# Fitting a nanobody to a putative pre-16S rRNA nuclease

The site on this bacterial putative pre-16S rRNA nuclease poses a mixed chemical problem. Nonpolar side chains lie among charged ones across a loop, strands and helices, so a binder must cover oily surface without stranding charges away from water.

Target sequence: MSILSIDFGERRIGLAVSDPFETMALPLPPLERTNRVEDARRIAQTARDRGIRELVMGLPLTLQGERGPAAQKTEAFAELLRAALPEGEIHFVDERMTTAQASKVLIAADLSRKRRKQVIDGMAAALILDTYLARRKRP

Starting nanobody: EVQLVESGGGQVETGGSLRLSCQASGSNFSDYSMAWFRQRPGKEREFVATISSFLGITTYGSSVKGRFTISRDNAKSTVYLQMNSLKPEDTAVYYCYAATPYERSWGQGTQVTVSS

Co-folded model of the target and the binder:
Amino acid sequence: MSILSIDFGERRIGLAVSDPFETMALPLPPLERTNRVEDARRIAQTARDRGIRELVMGLPLTLQGERGPAAQKTEAFAELLRAALPEGEIHFVDERMTTAQASKVLIAADLSRKRRKQVIDGMAAALILDTYLARRKRP
Amino acid sequence: EVQLVESGGGQVETGGSLRLSCQASGSNFSDYSMAWFRQRPGKEREFVATISSFLGITTYGSSVKGRFTISRDNAKSTVYLQMNSLKPEDTAVYYCYAATPYERSWGQGTQVTVSS
Repeated sequence: MSILSIDFGERRIGLAVSDPFETMALPLPPLERTNRVEDARRIAQTARDRGIRELVMGLPLTLQGERGPAAQKTEAFAELLRAALPEGEIHFVDERMTTAQASKVLIAADLSRKRRKQVIDGMAAALILDTYLARRKRP
Repeated sequence: EVQLVESGGGQVETGGSLRLSCQASGSNFSDYSMAWFRQRPGKEREFVATISSFLGITTYGSSVKGRFTISRDNAKSTVYLQMNSLKPEDTAVYYCYAATPYERSWGQGTQVTVSS
């Protein structure tokens, strides 16, 4: 069964899905933000169209691991998404680890700081999903 | 629709090395995340390794981690599996797998036999 990941951003919502074997993250086109209720409805429809019941969101904690304003906004959006997709199960992944991991790979590839940020911003949902899948493979 | 053709299988002694290739055709290879699966005699098909279309992030099955390396060359539309320190239990048909959010494809498989 596939998993849908969501990166709730200010201007865009990033999306990715797993393959049916839950081994890899596959990026989807992002959603341009409109309003939170409609955005949640559109994501719920994407999940329904694909038969997905398992969702993962990035949780932007503070450097100290606290639930700051960004994390609270993400959790508020998760409640709108839960209302739009009551059959769905929503999980969270700490975004501090996904960004650091992606940056390490791109620095090793000798990309400029600007290019690294552009790539990471465009792939955030897939990085969230990769992190979630990796955790599930551990007993 | 992408078509996948594996090559590089064959017979090798325990402790040996082999490099599998999977050539893709008929689509934009860089959009695909690629994987290797294998089916050992009398067993179900099992995951071996993945390499994502984004960032080239790799993941390995526990039985092959440290011995096998997946890589890709987008210019040649090819994914590779370098298999080192081979054991008799690595004997299997190895399948190339390609996926996007919209489609999936399997190769026909290539036989790897590791002798004692």

All structures and binding outcomes here are computed predictions, not experimental measurements. Residues are numbered sequentially along each chain, without an antibody scheme. Mutations always belong to the binder, and each trial is compared with the parent, the best design so far.

## The CDR loops and the target's central stretch

Q: What does S53F/A99N, in CDR2 and CDR3, do?

A: Predicted affinity falls sharply. The parent's S53 has no stable contact, while A99 rests against target L26. Added bulk or a polar amide beside leucine could be responsible, but the variant cannot be placed reliably, so neither explanation is established.

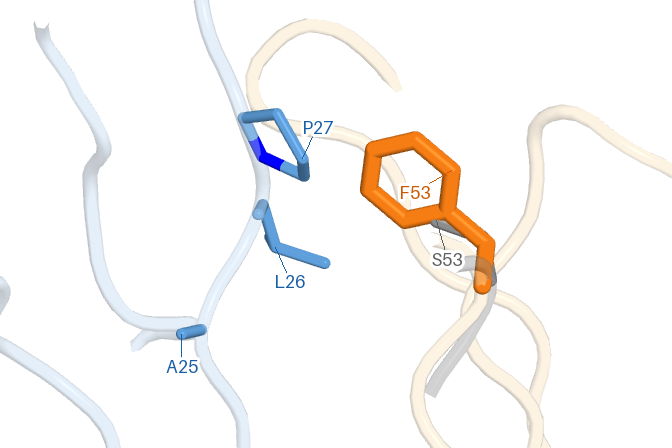
S53F is overlaid on the parent's pose near target A25, L26 and P27, with the old side chain gray, the new one orange and target residues blue. These views use one predicted model apiece and draw its polar contacts as dashes; the text goes by what most predictions agree on, which may be fewer bonds.

Q: How does S33F/T100R/R104L, spanning CDR1 and CDR3, fare?

A: It comes out far behind in the prediction. In the parent, S33 meets target M24, T100 grazes target L26, and R104 lies against target P20. No dependable binding arrangement emerges for the variant, leaving the cause unresolved.

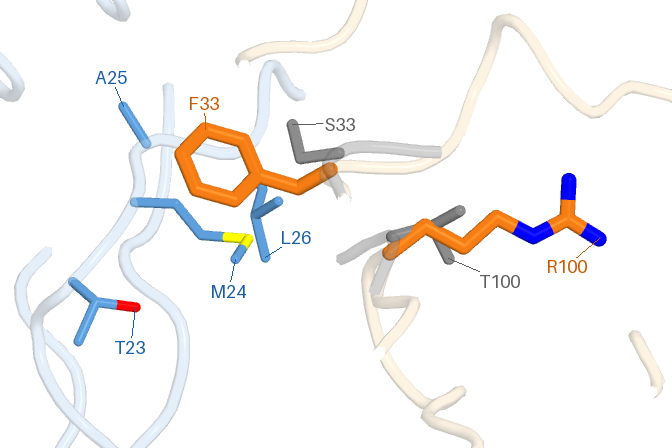
S33F and T100R are overlaid on the parent's pose beside target T23, M24, A25 and L26.

Q: What happens with R104H alone, in CDR3?

A: The variant is predicted to bind more tightly and becomes the parent. Both side chains contact target P20, so the contacts do not explain the gain. A compact ring may suit proline better than a long, charged chain does.

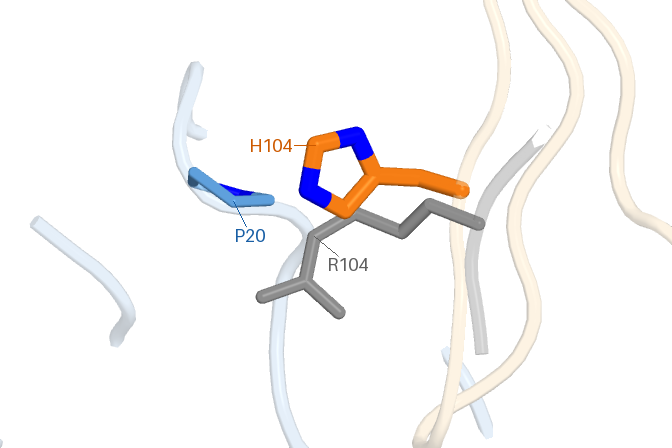
R104H is shown beside target P20.

## CDR2 at the helix, CDR3 at the strands

Q: What follows from enlarging aromatics in both loops with F54W/Y102W?

A: Predicted affinity rises, and both mutations are carried forward. W54 keeps phenylalanine's contacts with target P27, M123 and A126, also meets L127 and D130, and hydrogen-bonds to the target's A25 backbone. Its indole NH is a donor that phenylalanine lacks. W102 retains target L28 and adds P29. This trial alone cannot divide the credit.

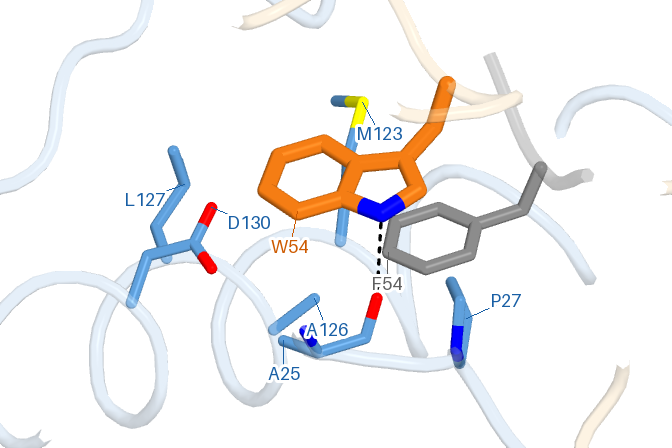
F54W is shown among target A25, P27, M123, A126, L127 and D130.

Q: How does W54F/Y97W compare?

A: It is predicted to bind more weakly. F54 gives up the bond to target A25 and the contacts with L127 and D130. In CDR3, W97 keeps target F21 and M24 but trades D19 for P20. Either change could account for the decline.

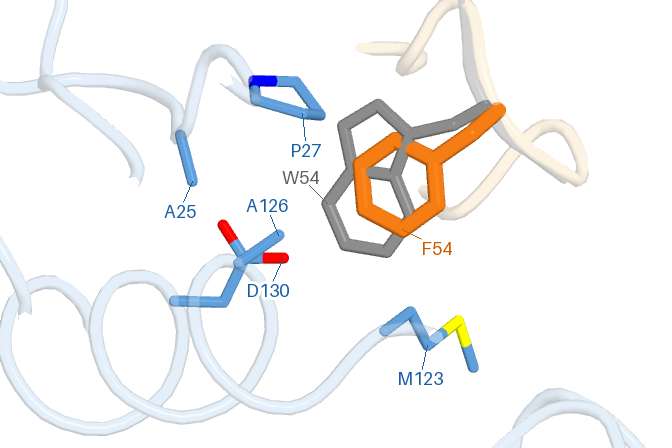
W54F appears near target A25, P27, M123, A126 and D130, with the parent overlaid on the variant's pose.

Q: What is the effect of P101E, in CDR3?

A: The predicted effect is strongly negative. Proline nestles against target V17, L26 and L28. Glutamate holds only L28 of these, although the backbone hydrogen bond to target R50 survives. A carboxylate probably suits this nonpolar patch poorly, even with arginine nearby.

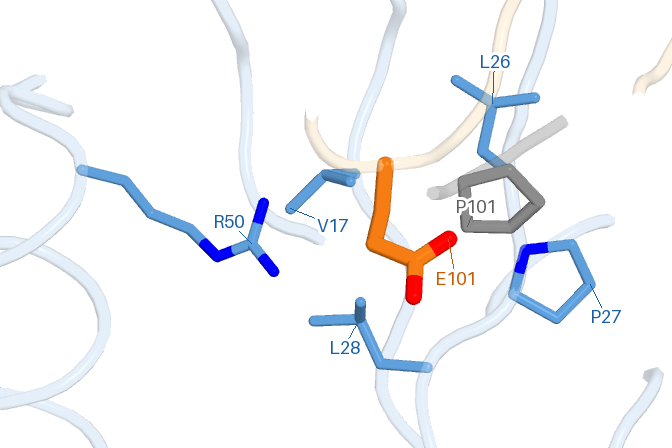
P101E is shown with target V17, L26, L28 and R50.

Q: Where does D31E/W54M/W102Y, which alters every CDR, stand?

A: It comes out behind in the prediction. Binder position 31 loses a marginal contact with target R115, and Y102 keeps target L28 but not P29. M54 retains only target M123 and forfeits the hydrogen bond. That is the largest visible loss, though this trial does not isolate it.

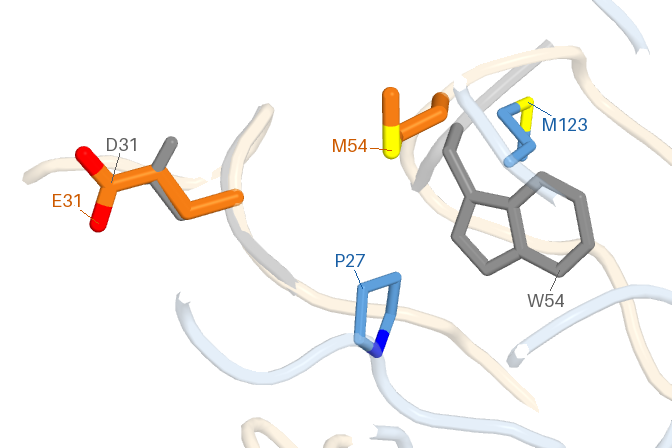
W54M and D31E appear with target P27 and M123, with the parent overlaid on the variant's pose.

Q: What does W54Y do by itself?

A: Predicted affinity is essentially unchanged, and W54 stays. Tyrosine still covers target P27, M123, A126 and L127, and hydrogen-bonds to target D130 instead of A25. This suggests that an aromatic ring with a polar donor can serve here in more than one way.

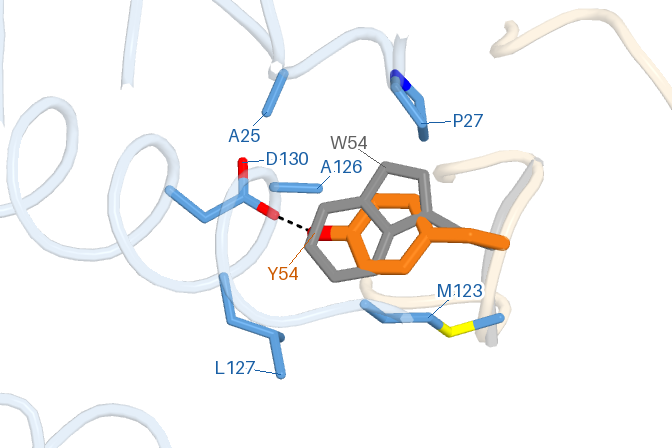
W54Y appears near target A25, P27, M123 and D130, with the parent overlaid on the variant's pose.

## The rim and the neighbouring aromatics

Q: What comes of D31Q/I57L/T100I, in CDR1, CDR2 and CDR3 respectively?

A: The combination is expected to help, and it becomes the parent. Q31 loses aspartate's faint contact with target R115. L57 brushes target L127 but no longer D130, and I100 skims target L26 as threonine does.

Larger changes occur elsewhere. Binder Y97 gains a hydrogen bond to target D19, and W102 leaves target P29 while gaining V17 and T46. Binder P101 loses its backbone bond to target R50. The mutations may act indirectly by resettling CDR3, but none can be credited individually.

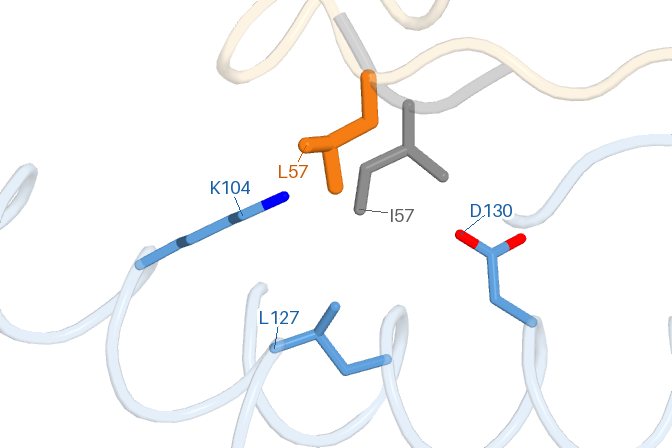
I57L is shown with target K104, L127 and D130.

Q: How does L57K/W102G fare?

A: Predicted affinity falls. K57 lies against target L127 and forms a salt bridge with D130. However, the parent's W102 spans target V17, L28, T46, R50 and I52, whereas glycine scarcely reaches R50. The new charge pair apparently cannot offset the lost surface or glycine's added flexibility.

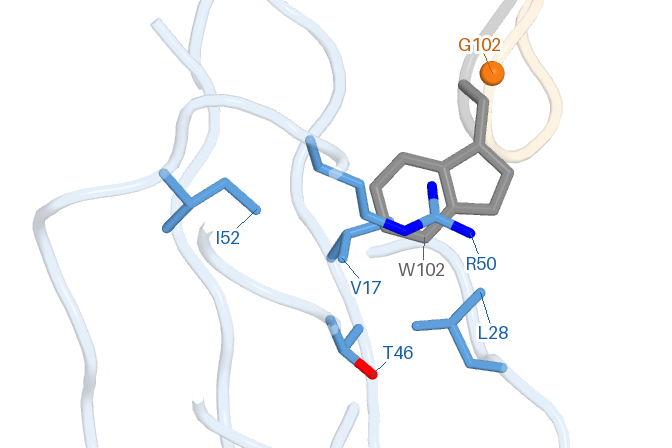
W102G is shown with target V17, L28, T46, R50 and I52.

Q: What happens with W54V/T59W, both in CDR2?

A: The variant is predicted to bind far more weakly. V54 keeps none of tryptophan's stable contacts, while W59 reaches target D130 from a previously unengaged position. The binder shifts, and its S33, A35 and T50 all lose target M24. Removing an anchor at 54 is a plausible cause, though bulk at 59 may contribute.

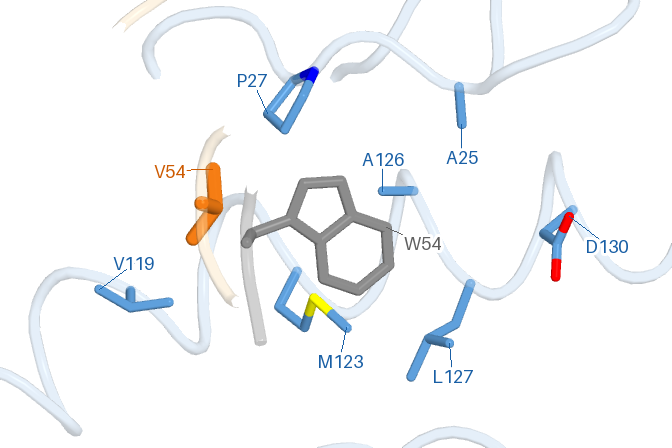
W54V is shown with target A25, P27, M123, A126 and L127.

## The ring side chains of CDR3 and CDR2

Q: What does W102Y do alone?

A: The prediction comes out about level, and the parent keeps W102. Tyrosine preserves contact with target V17, L28 and R50 while giving up T46 and I52. Tryptophan's extra reach therefore seems to add little.

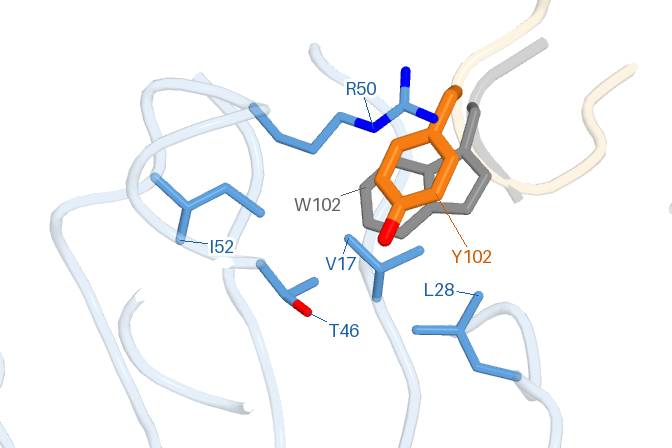
W102Y is shown with target V17, L28, T46, R50 and I52.

Q: How does P101F compare?

A: It is expected to hurt badly. Phenylalanine keeps target L28 and picks up P29 but loses V17 and L26. Binder Y97 also loses its bond to target D19. Since glutamate loses the same nonpolar partners, proline's compact shape and restrained backbone probably matter beyond hydrophobicity alone.

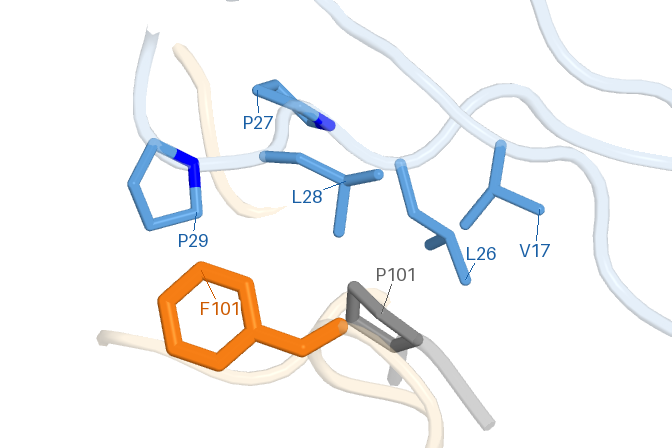
P101F is shown with target V17, L26, L28 and P29.

Q: What is the effect of Y97L, at the base of CDR3?

A: Predicted affinity drops steeply. Tyrosine sits against target D19, F21 and M24 and hydrogen-bonds to D19. Leucine has neither its flat ring nor its hydroxyl. The variant's placement is too uncertain to show which loss matters more.

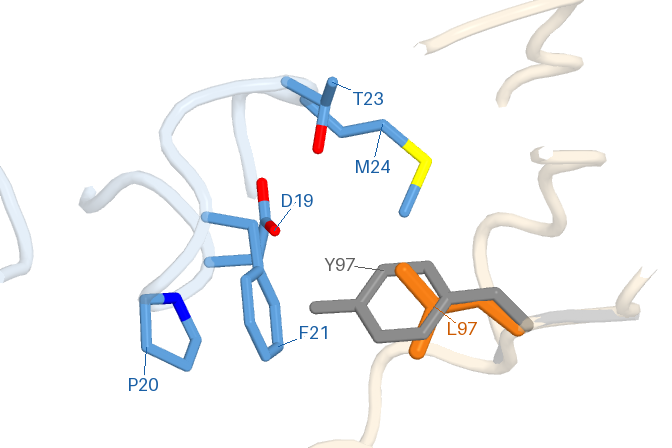
Y97L is overlaid on the parent's pose near target D19, F21 and M24.

Q: Where does W54M/W102Y stand?

A: It falls behind in the prediction. Y102 again holds target V17, L28 and R50. M54 merely grazes target V119, abandoning the A25 bond and the surface around P27 and M123. Because W102Y alone is neutral in this parent, W54M is the likely cause: a flexible thioether seems a poor substitute for a broad ring.

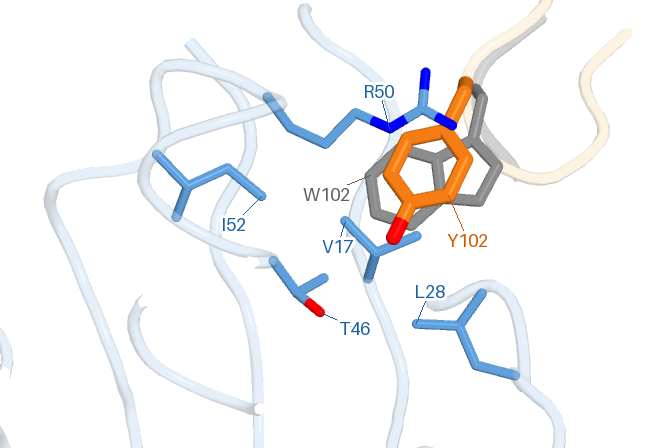
W102Y is drawn beside target V17, L28, T46, R50 and I52.

## The whole interface

The best design carries D31Q/F54W/I57L/T100I/Y102W/R104H and is predicted to bind far more tightly than the starting nanobody, with a confidently modelled interface.

Final sequence: EVQLVESGGGQVETGGSLRLSCQASGSNFSQYSMAWFRQRPGKEREFVATISSWLGLTTYGSSVKGRFTISRDNAKSTVYLQMNSLKPEDTAVYYCYAAIPWEHSWGQGTQVTVSS

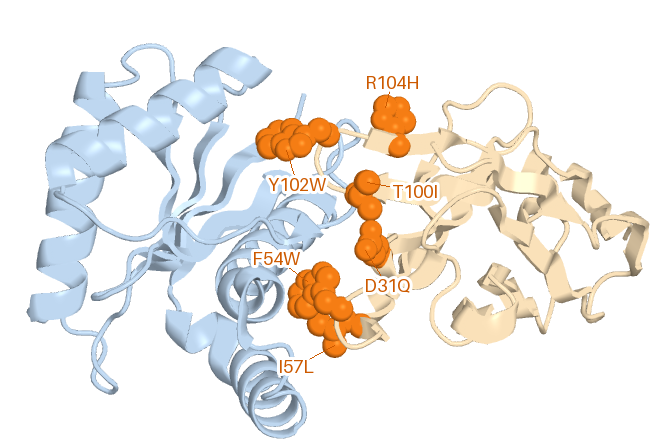
The final complex shows the target in pale blue and the binder in pale orange, with side chains that differ from the start as orange spheres.

The predictions favor ring side chains spread across this site. Binder position 54 does best with an aromatic hydrogen-bond donor, tryptophan or tyrosine, between target P27 and the helix bearing M123. Proline at 101 fits target V17, L26 and L28, and either tryptophan or tyrosine at 102 covers the adjoining surface toward target R50.

Along the target's loop, the predictions favor binder Y97 beside target D19, F21 and M24, and histidine over arginine at 104 beside target P20. Binder framework residues F37, F47 and W106 cover target T23 and F21, though no trial tests them. At the rim, binder Q31, L57 and I100 are supported only as a set.

The changes to avoid, by these predictions, are non-aromatic residues at 54, leucine at 97, glutamate or phenylalanine at 101, and probably glycine at 102. Enlarging the binder's small S33, S53 or A99 also calls for caution, although that evidence comes only from combined mutations.